# Side-chain replacements in a nanobody against a Gemmobacter Hpt domain-containing protein

The target is an Hpt domain-containing protein from Gemmobacter.

Target sequence: MACAVIALSPREFLREDAGAISEICDRLGPDTAARVLARSIEDLALAVAAIATQVRLHDLADVQWHSRRVQKLALGLGLISLANVAGDLRRSHSDPTAFAAVCARLMRVASRSLVGLSREWVAGR

Starting nanobody, numbered sequentially along the chain: QVQLQESGGGLVQPGGSLRLSCAASGFPPGRWAMGWFRQAPGKEREFVAASISRYDITNYADSVKGRFTISTDNAKNTVYLQMNSLNSGDTAVYYCAATDLVLLDLDRPDWYDYWGQGTQVTVSS

Computed backbone of the complex, before any changes:
């Protein structure tokens, strides 16, 4: 049984579509769903890491591409807050202060989302 | 370099059949999500069929279920759309599309990163 840890801090709560993963499991069966979900979680983590690297190196040429990937993967996994922040990052290039703030928020939301997703996935195996 | 090239379009009578081909290069099409979309004049591009051959995943628009079959020949790097029992509502330009993101909203055009040039299918008596 998955035991999700919900942070009850004064910071924002994460919005999730709790049915997204169960719908994948129902449609594909457990073995195929496990492979698809594992691949998708890895792809999400890699896309987030790519954004962090591009920001650190001041190489913003592909940030739009990786932000779009984060948004798509998050929506498919039911990670609504992460998808929304990725969308905000895609829209914020013209204001460096807004971009930096949204990027910091993206990293915090992605870290919390991936930790929660890993706990539920491992526990439900 | 990812490239997609459709072929096999043409003129066909109602009730007839066509097989469309999508030659893929620069990626392994069985591991990617491969989709077919179509666009009639004055209409938005609409989903027809999609598959991820590695996972035995297929999805069809309701309007084509039972008449159209998507398949992949990994040895030839080619994706096919077999279209049977064609009617005038099937007249459109047909596009092949691909993405390496294998999550399950395969019916949305904005999930796909790569597109072919299209091949015309015309159903008329």
């Amino acid at each position: 049984m998955a035991c999700a840890v919900i942070a009850l801090s004064p910071r924002e709560f994460l919005r999730e579509d709790a049915g997204a993963i169960s719908e994948i499991c129902d449609r594909l069966g457990p073995d195929t769903a496990a492979r698809v979900l594992a691949r998708s979680i890895e792809d999400l983590a890699l896309a987030v890491a790519a954004i962090a690297t591009q920001v650190r190196l001041h190489d913003l040429a592909d940030v739009q591409w990786h932000s779009r990937r984060v948004q798509k993967l998050a929506l498919g996994l039911g990670l609504i807050s992460l998808a929304n922040v990725a969308g905000d990052l895609r829209r914020s290039h013209s204001d460096p202060t807004a971009f930096a703030a949204v990027c910091a928020r993206l990293m915090r939301v992605a870290s919390r989302s991936l930790v929660g997703l890993s706990r539920e996935w491992v526990a439900g195996r | 370099q990812v490239q997609l090239q459709e072929s096999g379009g043409g003129l066909v009578q109602p009730g007839g059949s066509l097989r469309l081909s999508c030659a893929a290069s620069g990626f392994p099409p069985g591991r990617w999500a491969m989709g077919w979309f179509r666009q009639a004049p004055g209409k938005e591009r609409e989903f027809v069929a999609a598959s991820i051959s590695r996972y035995d995943i297929t999805n069809y628009a309701d309007s084509v279920k039972g008449r159209f079959t998507i398949s992949t020949d990994n040895a030839k790097n080619t994706v096919y759309l077999q279209m049977n029992s064609l009617n005038s509502g099937d007249t459109a330009v047909y596009y092949c599309a691909a993405t390496d993101l294998v999550l399950l909203d395969l019916d949305r055009p904005d999930w796909y990163d790569y597109w072919g040039q299209g091949t015309q299918v015309t159903v008329s008596s």

All structures and outcomes below are model-based predictions, and none has been checked by experiment.

1. The first variant has phenylalanine in place of Tyr55, glycine in place of Asp56 and leucine in place of Asp105. In CDR2, Tyr55 lies against target Arg35 and Val36; neither aspartate has a persistent contact. Predicted affinity rises, and the variant becomes the working design. Phe55 keeps the same partners, so the hydroxyl seems dispensable. Gly56 and Leu105 gain no lasting contact, leaving the improvement unexplained.

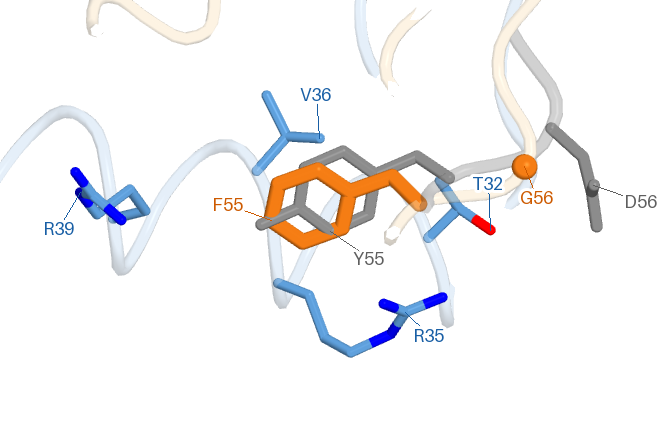
Phenylalanine in place of Tyr55 and glycine in place of Asp56, near target Arg35 and Val36, with old side chains gray, new ones orange and target residues blue. These views use one predicted model apiece and draw its polar contacts as dashes; some don't hold up in repeat predictions, and the text doesn't count them.

2. Tyrosine goes in place of Gly30 in CDR1, and phenylalanine in place of Trp111 in CDR3. Gly30 is clear of the target, while Trp111 rests against target Lys72 and hydrogen-bonds to it through the backbone. The modelled interface improves greatly, and both replacements are kept. Tyr30 finds no partner, and Phe111 retains only the hydrogen bond. However, binder Leu105 now meets target Gly76, and binder Tyr112 forms a backbone hydrogen bond with target Arg68. CDR3 may settle better as a whole.

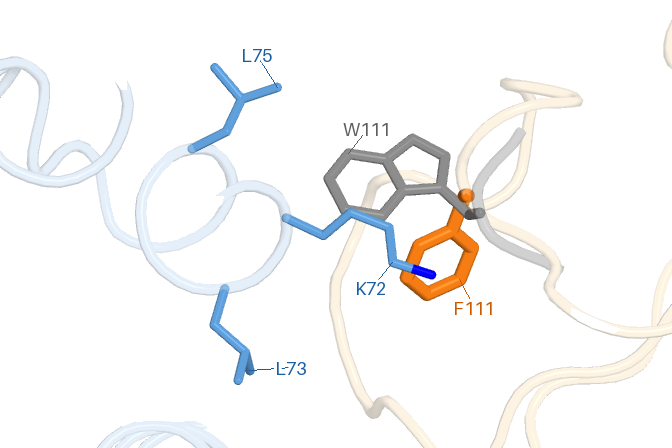
Phenylalanine in place of Trp111, with target Lys72, Leu73 and Leu75.

3. Next come aspartate in place of Thr99 and proline in place of Asp113, both in CDR3. Thr99 grazes target Lys72; Asp113 lies against target Trp65 and forms salt bridges with Arg68 and Lys72. The calculation strongly disfavors the pair. Asp99 pairs with Lys72, but Pro113 keeps only the Trp65 contact, and binder Tyr112 loses its hydrogen bond. The new salt bridge apparently cannot compensate, and proline may also constrain the loop.

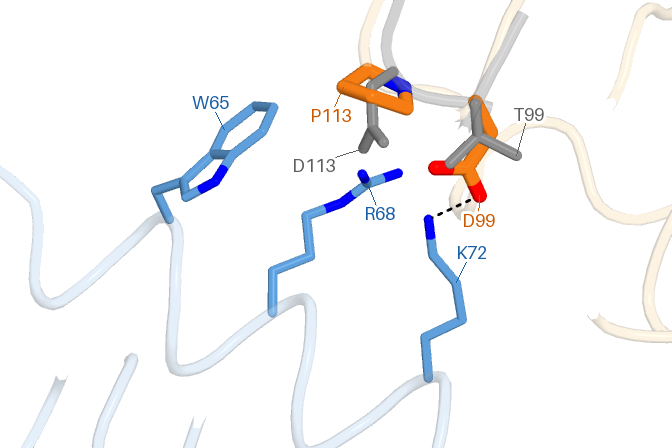
Proline in place of Asp113 and aspartate in place of Thr99, with target Trp65, Arg68 and Lys72.

4. This variant carries threonine in place of Arg31 in CDR1 and glutamate in place of Arg54 in CDR2. Arg31 has no lasting contact in the working design, and Arg54 sits near the similarly charged target Arg39. The change is predicted to strengthen binding, and both replacements are carried forward. Glu54 forms a salt bridge with Arg39, which Thr31 only brushes. Turning repulsion into attraction is the likely reason, though neither replacement is tried alone.

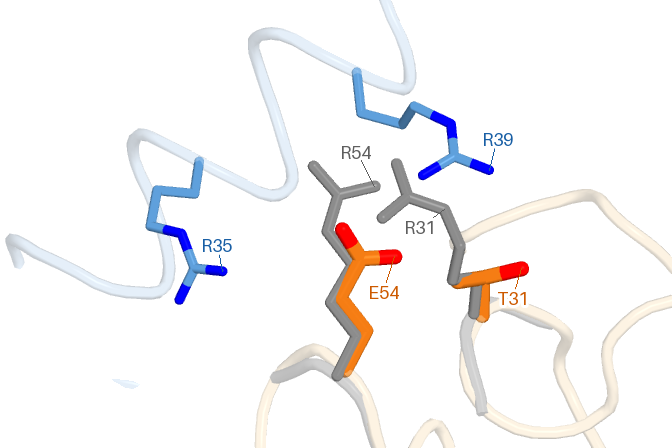
Glutamate in place of Arg54 and threonine in place of Arg31, with target Arg35 and Arg39.

5. CDR3 receives glutamate in place of Leu104, serine in place of Asp113 and phenylalanine in place of Tyr114. Leu104 nestles against target Ile24 and Arg27; the other two touch target Trp65, and Asp113 also makes its salt bridges. Predicted affinity falls sharply. Glu104 leaves its predecessor's site and merely skims target Lys72, while Ser113 and Phe114 disengage. Losing both nonpolar contact and charge pairing probably accounts for the decline.

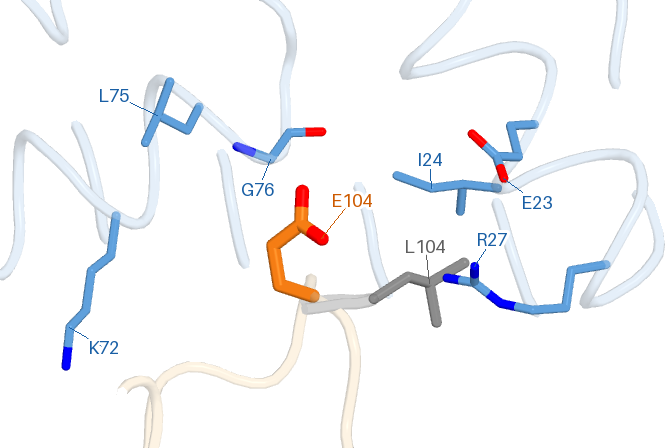
Glutamate in place of Leu104, with target Ile24, Arg27 and Lys72.

6. The replacements are lysine in place of Asp100, tyrosine in place of Leu104 and tyrosine in place of Asp110. In CDR3, Asp100 forms a salt bridge with target Arg69, Leu104 covers target Ile24 and Arg27, and Asp110 has a backbone hydrogen bond with target Arg68. The modelled interface deteriorates. Tyr104 additionally reaches target Leu28, and Tyr110 engages target Gln71 and Lys72, but Lys100 has only a backbone hydrogen bond with Arg69. Exchanging acids for a positive and a neutral side chain probably suits this basic surface poorly.

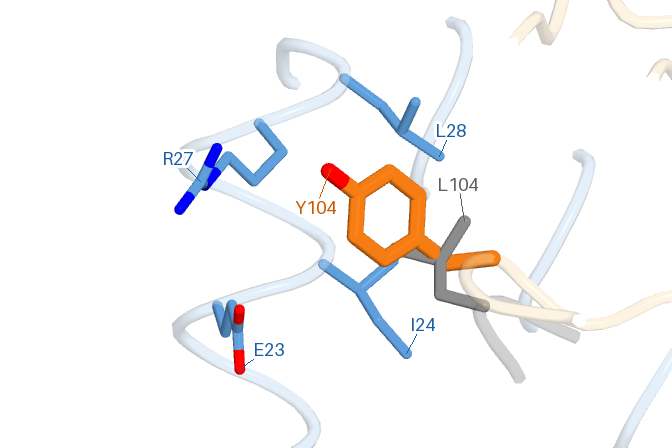
Tyrosine in place of Leu104, with target Ile24, Arg27 and Leu28.

7. Here CDR3 has asparagine in place of Asp100, aspartate in place of Leu105 and leucine in place of Arg108. The original residues respectively pair with target Arg69, lie against Gly76 and graze Leu75. This combination is heavily disfavored by the calculation. Asn100 hydrogen-bonds to Arg69, Asp105 pairs with target Arg27, and Leu108 is unengaged. The nanobody shifts, separating its Leu101 from target Leu73 and its Val102 from target Val36 and Arg39. The new polar contacts seem to come at the expense of central packing.

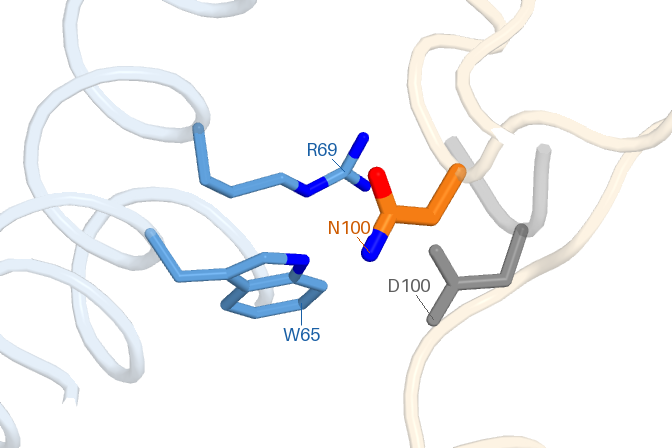
Asparagine in place of Asp100, with target Trp65 and Arg69.

8. Glutamine is put in place of Arg108, and lysine in place of Phe111. Arg108 lightly contacts target Leu75, and Phe111 has its backbone hydrogen bond with target Lys72. Binding is predicted to weaken substantially. Gln108 has no partner, Lys111 scarcely reaches Lys72, and the nanobody moves, again pulling its Val102 off target Val36 and Arg39. A positive charge near Lys72, or loss of a ring that supports the loop, could be responsible.

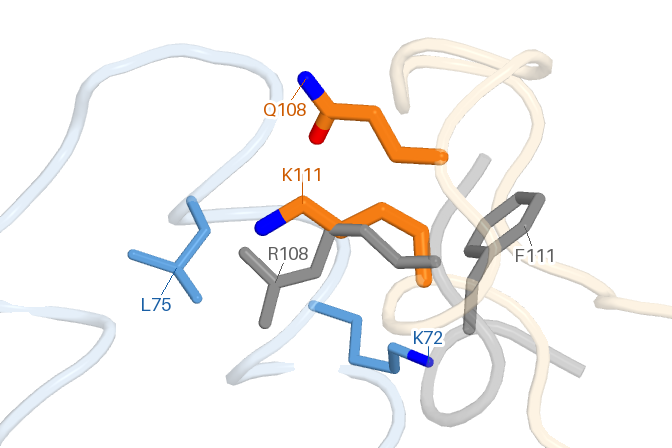
Lysine in place of Phe111 and glutamine in place of Arg108, with target Lys72 and Leu75.

9. This variant combines serine in place of Val102, aspartate in place of Leu104 and phenylalanine in place of Tyr114. Val102 of CDR3 fits against target Val36 and Arg39, with a backbone hydrogen bond to Ser40. Leu104 touches target Ile24 and Arg27, and Tyr114 touches target Trp65. Predicted affinity falls steeply. Phe114 keeps its partner and Asp104 forms a salt bridge with Arg27, but the Ile24 contact disappears and Ser102 makes only glancing contacts. Small polar side chains probably cannot replace the lost hydrophobic surface.

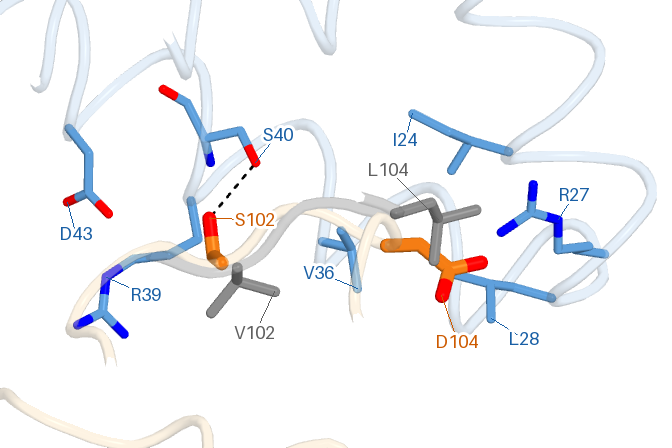
Serine in place of Val102 and aspartate in place of Leu104, with target Ile24, Arg27, Val36, Arg39 and Ser40.

10. Methionine stands in place of Leu101, and aspartate in place of Phe111. Leu101 of CDR3 sits among target Arg69, Lys72 and Leu73, and Phe111 hydrogen-bonds to Lys72. The modelled interface deteriorates markedly. Met101 misses Leu73, Asp111 forms no salt bridge, and binder Val102 loses target Val36 and Ser40. With variants bearing either charge at position 111 faring badly, the ring may matter more than electrostatics there.

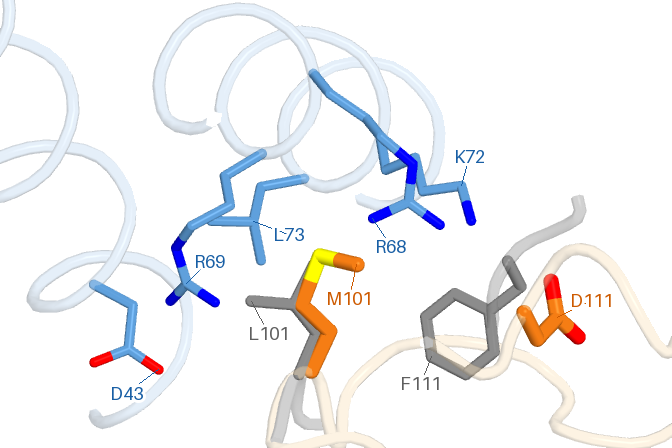
Methionine in place of Leu101 and aspartate in place of Phe111, with target Arg69, Lys72 and Leu73.

11. The nanobody now takes serine in place of Asp110 and asparagine in place of Asp113. Both aspartates engage target Arg68, and Asp113 also contacts target Lys72 and Trp65. The calculation disfavors this variant by a wide margin. Ser110 has a backbone hydrogen bond with Lys72, and Asn113 hydrogen-bonds to Arg68 and Lys72 but leaves Trp65. Since asparagine closely matches aspartate in size, the result suggests that this patch needs negative charge as well as hydrogen bonding.

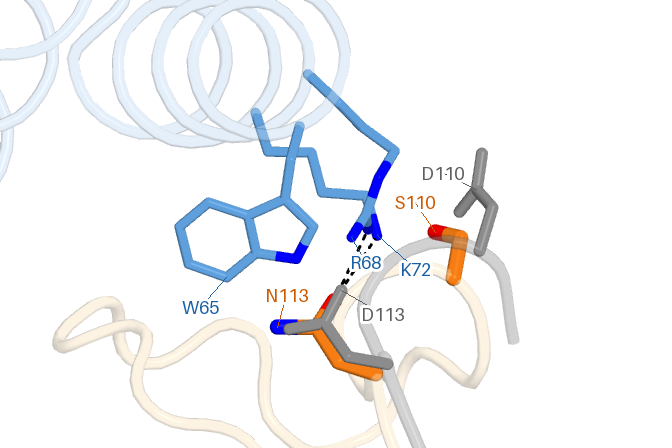
Asparagine in place of Asp113 and serine in place of Asp110, with target Trp65, Arg68 and Lys72.

12. Arginine is introduced in place of Leu103, with isoleucine in place of Phe111. Leu103 of CDR3 covers target Leu73 and Gly76, while Phe111 hydrogen-bonds to target Lys72. A large fall in affinity is predicted. Arg103 only brushes Lys72 and Gly76, Ile111 disengages, and binder Val102 and Asp110 lose their backbone hydrogen bonds. Arginine is probably ill suited to a nonpolar patch bordered by lysine, and hydrophobicity alone may not suffice at position 111.

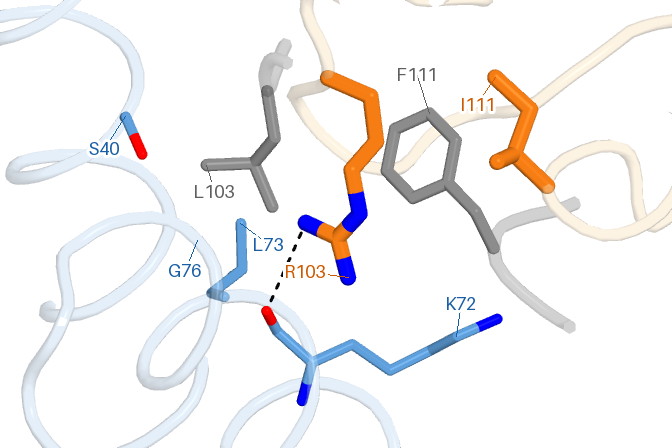
Arginine in place of Leu103 and isoleucine in place of Phe111, with target Lys72, Leu73 and Gly76.

13. Phenylalanine in place of Ile57 accompanies glutamine in place of Tyr114. Ile57 of CDR2 leans on target Leu28, and Tyr114 on target Trp65. The pair is predicted to weaken binding considerably. Phe57 keeps Leu28 and adds target Arg27, whereas Gln114 leaves Trp65. The lost aromatic contact is a plausible cause, although the bulkier residue at position 57 may contribute.

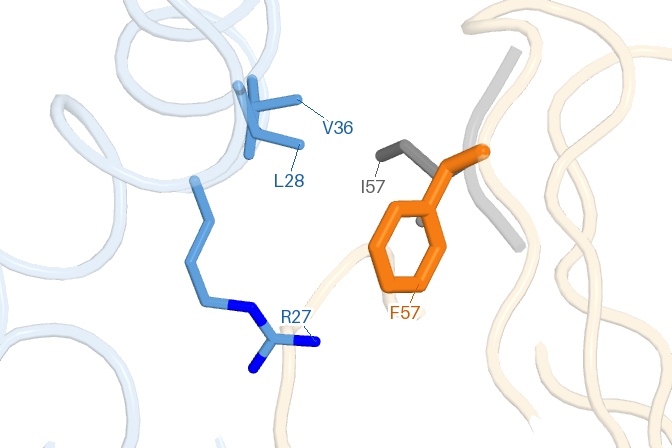
Phenylalanine in place of Ile57, with target Arg27 and Leu28.

14. This variant has asparagine in place of Asp110 and proline in place of Tyr112. Asp110 makes its backbone hydrogen bond with target Arg68, which Tyr112 of CDR3 now only grazes. The modelled interface deteriorates severely. Both new residues make just faint contacts around target Lys72, and the nanobody changes position. Binder Arg108 gains a salt bridge with target Glu23, but Leu101 loses target Lys72 and Val102 loses target Ser40. Proline's rigidity, the missing charge or both may unsettle the loop.

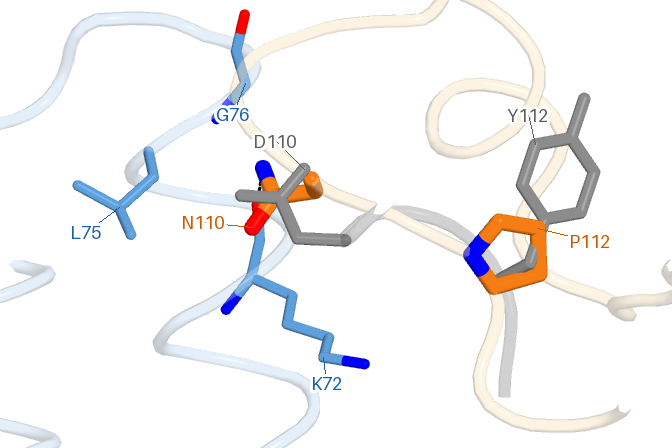
Asparagine in place of Asp110 and proline in place of Tyr112, with the old binder overlaid on the new pose beside target Lys72, Leu75 and Gly76.

15. Methionine goes in place of Asp100, and isoleucine in place of Arg108. Asp100 pairs with target Arg69, and Arg108 skims target Leu75. Predicted affinity falls. Met100 lies against target Trp65 and Arg69, while Ile108 has no partner. Binder Leu101 abandons target Arg69, Lys72 and Leu73 for Arg39. As with lysine and asparagine at position 100, the salt bridge is gone, which suggests that it helps anchor the loop.

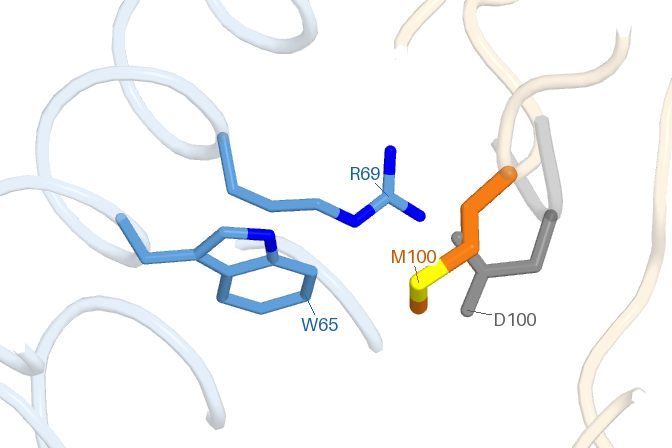
Methionine in place of Asp100, with target Trp65 and Arg69.

16. The replacements are lysine in place of Val102 and isoleucine in place of Leu104. Val102 contacts target Val36, Arg39 and Ser40, and Leu104 contacts target Ile24 and Arg27. The calculation strongly disfavors them. Ile104 keeps its partners and adds target Glu23 and Leu28. Lys102 retains the Ser40 hydrogen bond, but loses Val36 and brings a positive charge up to Arg39, making it the likelier source of the penalty.

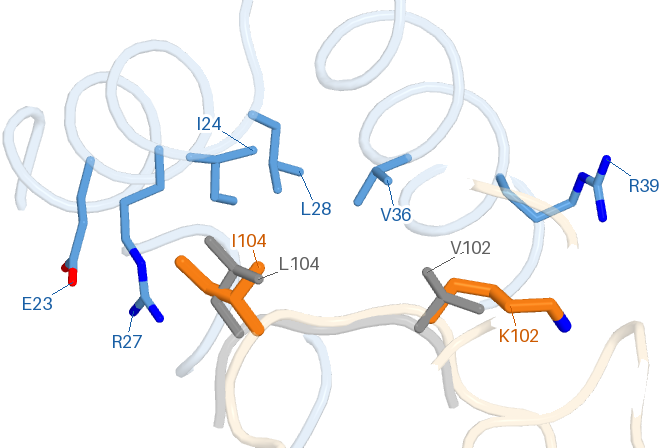
Isoleucine in place of Leu104 and lysine in place of Val102, with target Ile24, Arg27, Val36 and Arg39.

17. Valine is tried in place of Leu101, with glutamate in place of Arg108. Leu101 spans target Arg69, Lys72 and Leu73, and Arg108 brushes target Leu75. Binding is predicted to be much weaker. Val101 no longer reaches Arg69, Glu108 is unengaged, and binder Val102 loses target Val36, Arg39 and Ser40. Together with the methionine variant, this suggests that leucine's shape helps seat its neighbor, though an effect of Glu108 cannot be excluded.

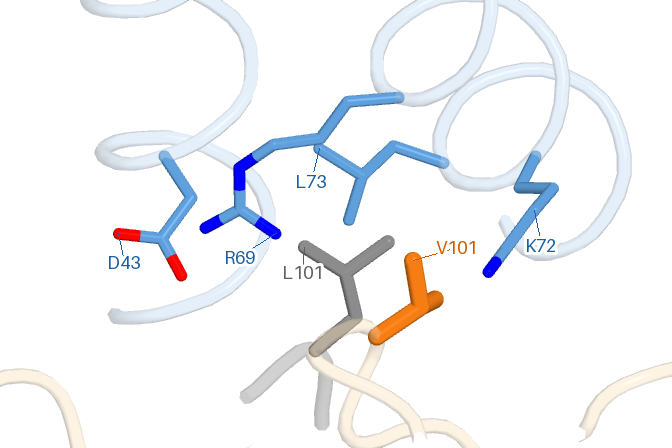
Valine in place of Leu101, with target Arg69, Lys72 and Leu73.

The best design overall is variant 4, which accumulates the replacements of variants 1, 2 and 4. The calculation favors it greatly over the starting nanobody and predicts its interface with confidence.

Final sequence: QVQLQESGGGLVQPGGSLRLSCAASGFPPYTWAMGWFRQAPGKEREFVAASISEFGITNYADSVKGRFTISTDNAKNTVYLQMNSLNSGDTAVYYCAATDLVLLLLDRPDFYDYWGQGTQVTVSS

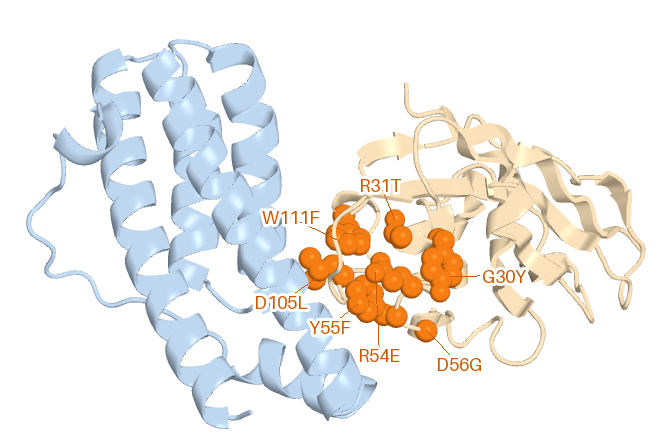
The whole final complex, with the target pale blue, the binder pale orange and side chains that differ from the start as orange spheres.

Against this helical, largely basic surface, the predictions favor a hydrophobic stretch of CDR3 flanked by acids. Because replacements were made in groups, the preference at any single position remains an inference. Binder Leu101 fits among target Arg69, Lys72 and Leu73, and Val102 against target Val36, Arg39 and Ser40. Leu103 and Leu105 cover the area around target Gly76, and Leu104 meets target Ile24 and Arg27. CDR2 extends the nonpolar contact, with Phe55 on target Arg35 and Val36, and Ile57 on target Leu28.

Negative charge is favored at binder Glu54 opposite target Arg39, Asp100 opposite target Arg69, and Asp113 opposite target Arg68 and Lys72. The predictions also favor keeping binder Asp110 and Phe111, with their backbone hydrogen bonds, and Tyr114 against target Trp65. They argue against positive charge near the target's arginines and lysine, neutralizing these acids, proline at binder positions 112 and 113, and giving up hydrophobic packing to gain a new salt bridge.